# Mutating a minibinder against adenosylcobinamide kinase

Target, adenosylcobinamide kinase from Johnsonella ignava: MIFVYGGASCGKSEYAENLALNYDKRVYLATMKIYDNTDRAKVKAHQRMRSGKGFRTIECPYNIQKIYVEYNEAVLLECLSNLLANEIFSPTCQNEDDISDAVFTEKADKLYDNILELNMKCRELIVVGNDIFAQTYGFSKAVLLYMKALLYLQNKLIKHADKAIEIICGIPTYCTEKILTGGNL

Starting binder: MEEFEKKFLKKFKEVAKEEGMEYNEEIAGLFFLYYTEPGKKFNIAAQIMEFMKDFTEEDLKALKNIHEKMAKFFEENGKKYEKKLLKEKQ

All structures and effects here are computed; none comes from a binding measurement.

## 1. How's binding affected by p.Glu37Leu + p.Glu75His?

The binder's loop residue Glu37 grazes target Glu166 and Ile168, and its Glu75, in helix 4, grazes target Ser9.

Prediction: Very negatively, so the starting binder remains the running best. Leu37 finds no lasting partner, His75 brushes target Ile171, and binder Leu85 leaves target Ile168. These small shifts hardly explain the drop.

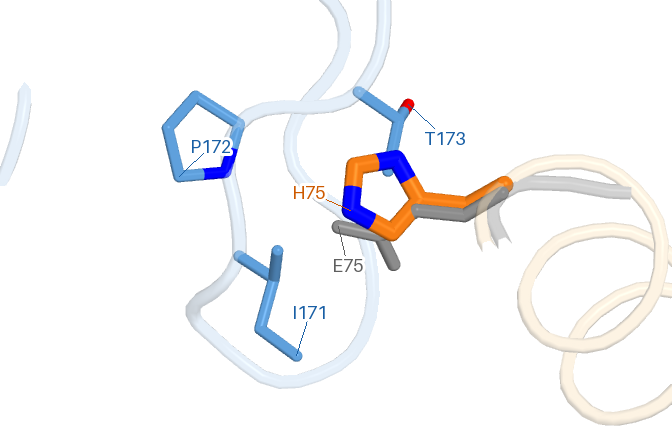
p.Glu75His near target Ile171, Pro172 and Thr173, with the old binder overlaid on the new pose (old side chain gray, new orange, target blue). Only one of the repeated predictions is pictured each time, with dashes for its possible hydrogen bonds; the text goes by what most predictions agree on, which may be fewer bonds.

## 2. Were the binder to carry p.Met52Ala + p.Glu75Lys, how would it fare?

Binder Met52, in helix 3, rests against target Phe133 and Phe139, while Glu75 skims target Ser9.

Prediction: Likely worse than the running best. Lys75 settles against Ser9, but Ala52 loses touch with the target. Alanine is probably too short to reach the aromatic rings, though either mutation could contribute.

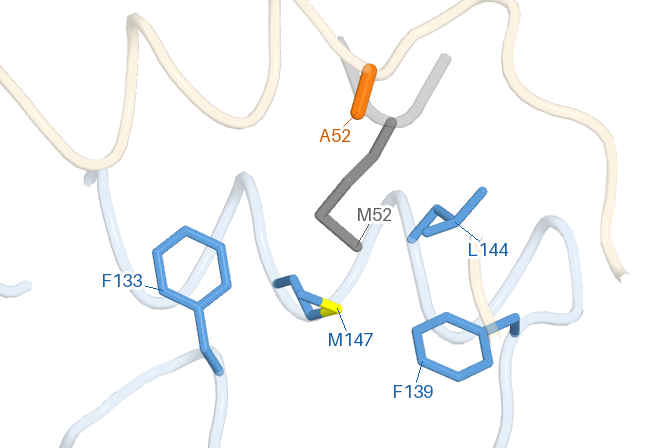
p.Met52Ala with target Phe133, Phe139, Leu144 and Met147.

## 3. Would p.Gly39Val + p.Lys89Ser make the binder better?

The backbone of binder Gly39, in a loop, hydrogen-bonds to target Glu166. Lys89, in helix 4, brushes target Thr173.

Prediction: Probably not; it looks far worse. Val39 meets target Leu180 and loses the hydrogen bond, Ser89 grazes target Tyr174, and binder Lys41 leaves target Gly6. Valine may distort the loop, but this mutant cannot separate the two mutations.

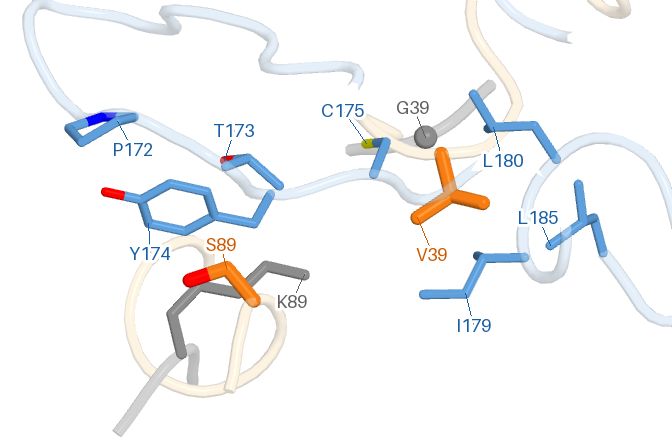
p.Gly39Val + p.Lys89Ser with target Thr173, Tyr174, Ile179 and Leu180.

## 4. How's binding affected by p.Pro38Lys + p.Lys89Trp?

The binder's loop residue Pro38 lies against target Thr173, which Lys89 only skims.

Prediction: Negatively. Lys38 still reaches Thr173, and Trp89 covers target Ile168 and Thr173, but binder Leu85 loses both. The bulky ring may simply displace leucine, and removing proline may loosen the loop.

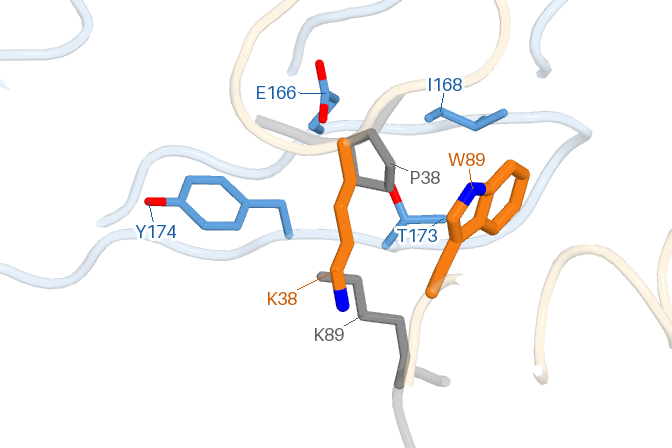
p.Pro38Lys + p.Lys89Trp near target Glu166, Ile168 and Thr173, with the old binder overlaid on the new pose.

## 5. Were the binder to carry p.Ala45Ile, how would it fare?

Binder Ala45, in helix 3, sits against target Phe133.

Prediction: Likely far worse than the running best. The mutant cannot be placed reliably on the target, so its contacts are unknown. A plausible reason is that branched isoleucine overfills a space suited to a methyl group.

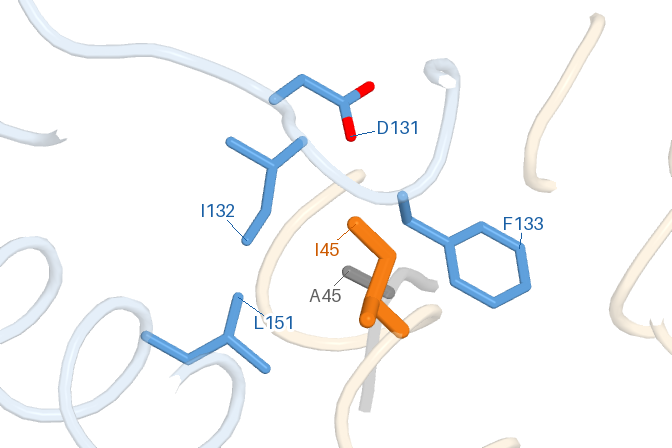
p.Ala45Ile with target Asp131, Ile132, Phe133 and Leu151.

## 6. Would p.Glu37Trp make the binder better?

Binder Glu37 has only glancing contact with target Glu166 and Ile168.

Prediction: Probably not; it looks unchanged, and the mutation is not kept. Trp37 merely brushes Glu166, so its large hydrophobic surface apparently finds little to cover.

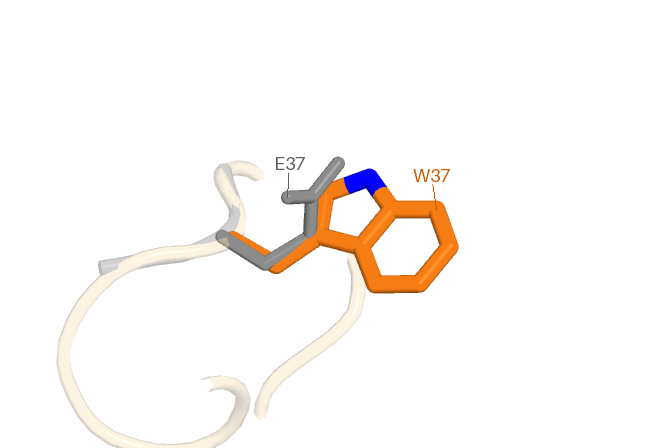
p.Glu37Trp, with no target residue near enough to draw.

## 7. How's binding affected by p.Glu75Gln + p.Lys83Glu?

In binder helix 4, Glu75 grazes target Ser9, and Lys83 has no lasting target contact.

Prediction: Positively, and this mutant becomes the running best. Gln75 still only grazes Ser9, while Glu83 reaches target Ile171. Binder Glu82 moves from Ile171 to target Ile168, which binder Leu85 leaves, and binder Lys79 meets target Cys169. The helix may sit better after this rearrangement, but neither mutation can be credited alone.

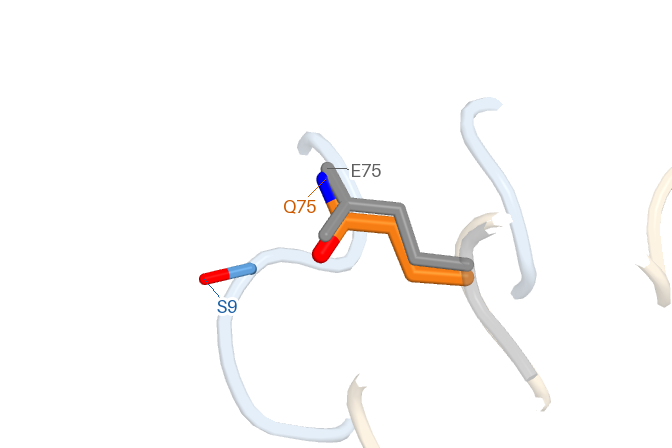
p.Glu75Gln beside target Ser9.

## 8. Were the binder to carry p.Met49Phe + p.Lys53Asp + p.Leu60Asn + p.Glu82Met, how would it fare?

In binder helix 3, Met49 touches target Phe133, Met147 and Lys148, while Lys53 has no stable partner. In helix 4, Leu60 touches target Phe139, and Glu82 touches target Ile168.

Prediction: Likely better than the running best, which it replaces. Phe49 keeps methionine's partners and adds target Ile132, Leu144 and Leu151. Asp53 forms a salt bridge with Lys148, while Asn60 and Met82 retain their predecessors' contacts. Fuller hydrophobic packing and complementary charge are plausible reasons, though no mutation is tested separately.

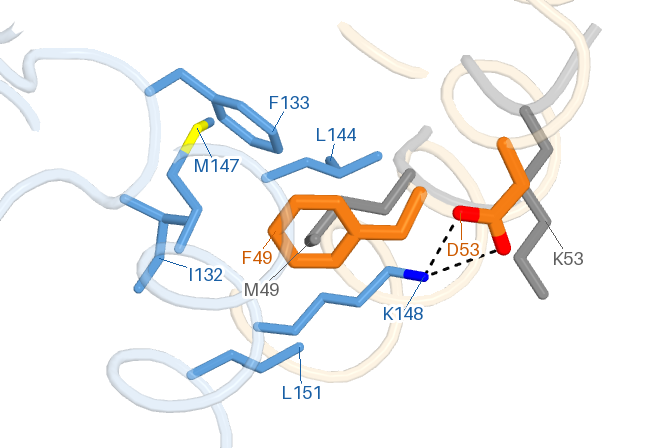
p.Met49Phe + p.Lys53Asp with target Ile132, Phe133, Leu144, Met147, Lys148 and Leu151.

## 9. Would p.Lys41Asp make the binder better?

Binder Lys41, in helix 3, lies against target Tyr5, Gly6 and Glu166, forming a salt bridge with the glutamate.

Prediction: Probably not; it looks worse. Asp41 holds none of these contacts, and its negative charge is probably repelled by Glu166.

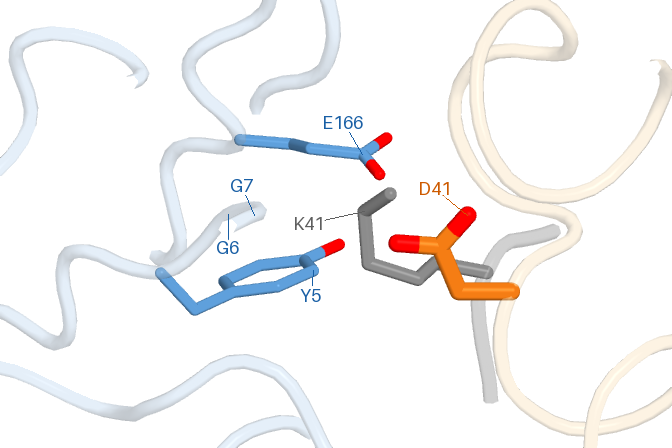
p.Lys41Asp with target Tyr5, Gly6, Gly7 and Glu166.

## 10. How's binding affected by p.Tyr34Asn?

Binder Tyr34, in helix 2, hydrogen-bonds to target Asp131 and leans on target Phe133.

Prediction: It isn't, really, and tyrosine stays. Asn34 only skims target Phe133 and Glu166, while binder Glu57 gains contact with target Phe139. The contacts do not clearly explain why losing the ring and its hydrogen bond costs so little.

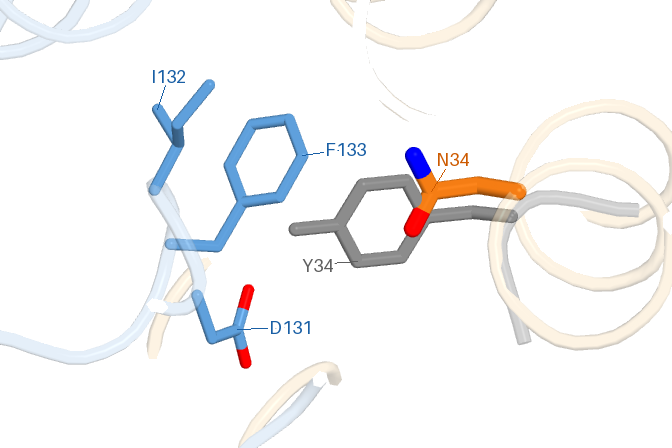
p.Tyr34Asn with target Asp131, Ile132 and Phe133.

## 11. Were the binder to carry p.Lys61Ala, how would it fare?

Binder Lys61, in helix 4, brushes target Phe139.

Prediction: Likely on par with the running best, which stands. Ala61 brushes the same ring, suggesting that lysine's length and charge add little here.

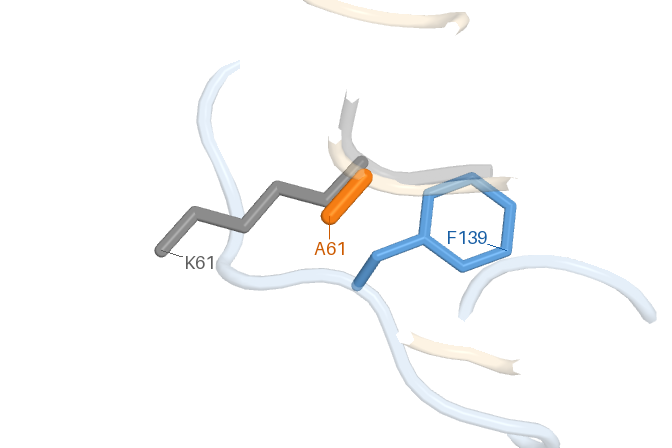
p.Lys61Ala beside target Phe139.

## 12. Would p.Lys41Ser + p.Phe74Met make the binder better?

Binder Lys41 touches target Tyr5 and Gly6 and pairs with target Glu166. Phe74, in helix 4, covers target Ile168 and Cys169.

Prediction: Probably not; it looks unchanged, and neither mutation is kept. Ser41 hydrogen-bonds to Glu166. Met74 only grazes Cys169, which binder Met82 now contacts. Given the aspartate result, position 41 seems to accept a neutral hydrogen-bond donor more readily than a negative charge.

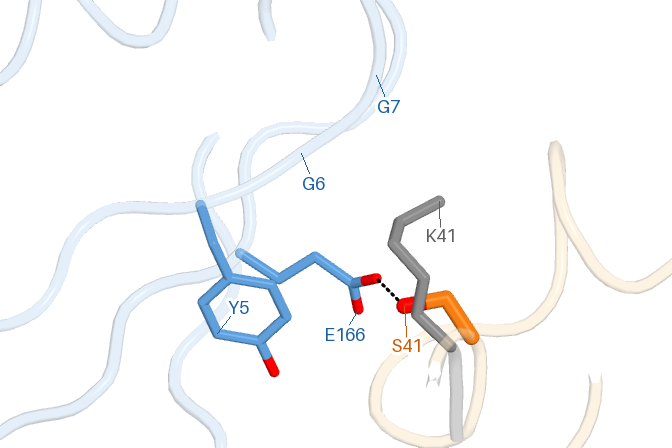
p.Lys41Ser with target Tyr5, Gly6, Gly7 and Glu166.

## 13. How's binding affected by p.Gly39Val alone?

Binder Gly39 still makes its backbone hydrogen bond to target Glu166.

Prediction: Negatively. Val39 touches target Ile179, but as in mutant 3, the hydrogen bond disappears and binder Lys41 leaves target Gly6. Glycine permits backbone angles that valine disfavors, and the loop probably needs that freedom.

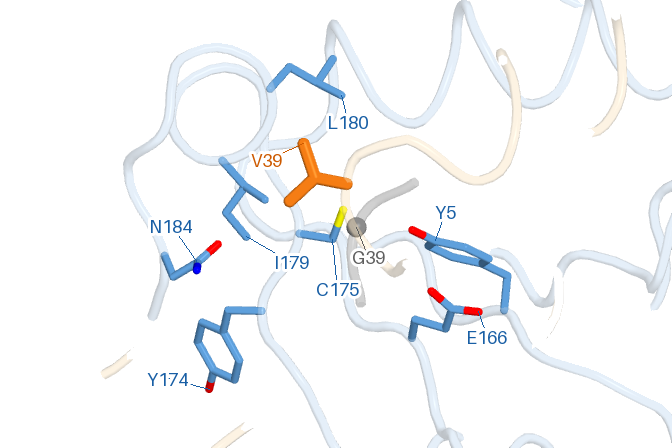
p.Gly39Val with target Tyr5, Glu166, Ile179 and Leu180.

## 14. Were the binder to carry p.Lys64Leu, how would it fare?

Binder Lys64, in helix 4, rests against target Gln135.

Prediction: Likely better than the running best, and the mutation is carried forward. Leu64 keeps Gln135 and adds target Phe133, Phe139 and Met147, while binder Met52 also reaches Met147. An uncharged hydrophobic side chain probably suits this oily patch better than lysine. The gain comes even though binder Lys41 loses its salt bridge to target Glu166.

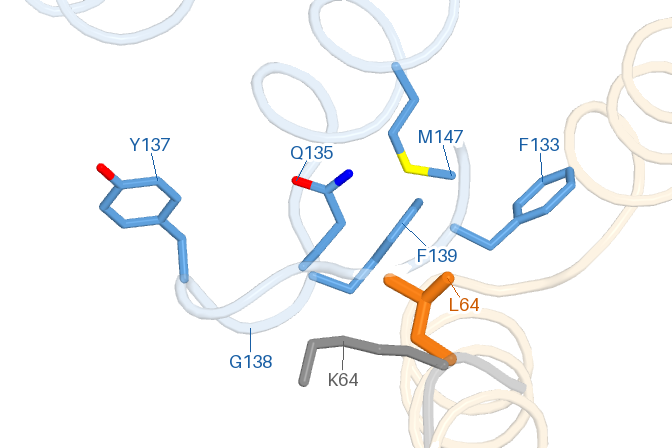
p.Lys64Leu with target Phe133, Gln135, Phe139 and Met147.

## 15. Would p.Glu57Lys make the binder better?

Binder Glu57, in helix 4, lies against target Phe139.

Prediction: Probably not; it looks unchanged, so glutamate stays. Lys57 touches the same ring, suggesting that this contact depends little on the sign of the charge.

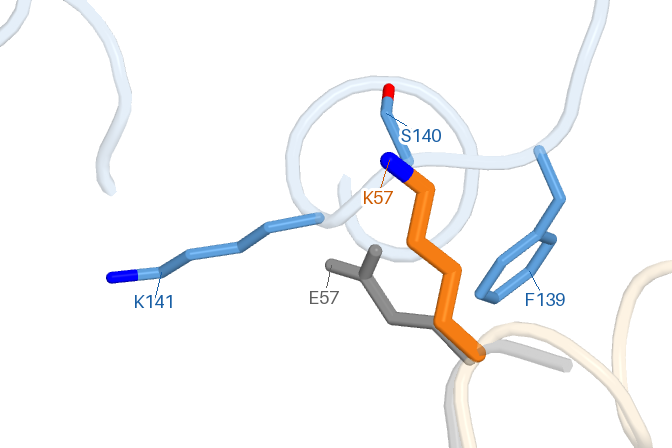
p.Glu57Lys with target Phe139, Ser140 and Lys141.

## Which design comes out best?

Mutant 14 does, carrying p.Met49Phe + p.Lys53Asp + p.Leu60Asn + p.Lys64Leu + p.Glu75Gln + p.Glu82Met + p.Lys83Glu. It is predicted to bind far better than the starting binder, with a confidently modelled interface.

Final binder: MEEFEKKFLKKFKEVAKEEGMEYNEEIAGLFFLYYTEPGKKFNIAAQIFEFMDDFTEEDNKALLNIHEKMAKFFQENGKKYMEKLLKEKQ

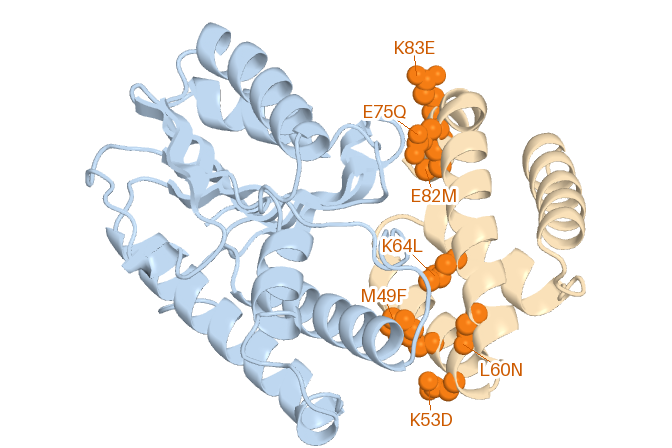
The final complex, with the target pale blue, the binder pale orange and side chains that differ from the start as orange spheres.

## What does this target want from a binder?

The predictions favor hydrophobic coverage of target Ile132, Phe133, Phe139, Leu144, Met147 and Leu151. Binder Phe49, Met52 and Leu64 supply much of it, around a small Ala45, with the clearest single gain at Leu64. Binder Phe42, never mutated, extends the coverage to target Tyr5 and Ile158, while Phe74, Met82 and Leu86 meet the stretch from target Ile168 to Thr173.

Among polar contacts, the models favor binder Gly39 and a lysine, or possibly serine, at position 41 facing target Glu166. An acid at binder position 53 complements target Lys148, though its separate benefit is untested. Binder positions 34, 57 and 61 tolerate the substitutions tried.

The predictions argue against bulk at binder position 45, valine at 39, negative charge at 41 and, less certainly, shortening Met52.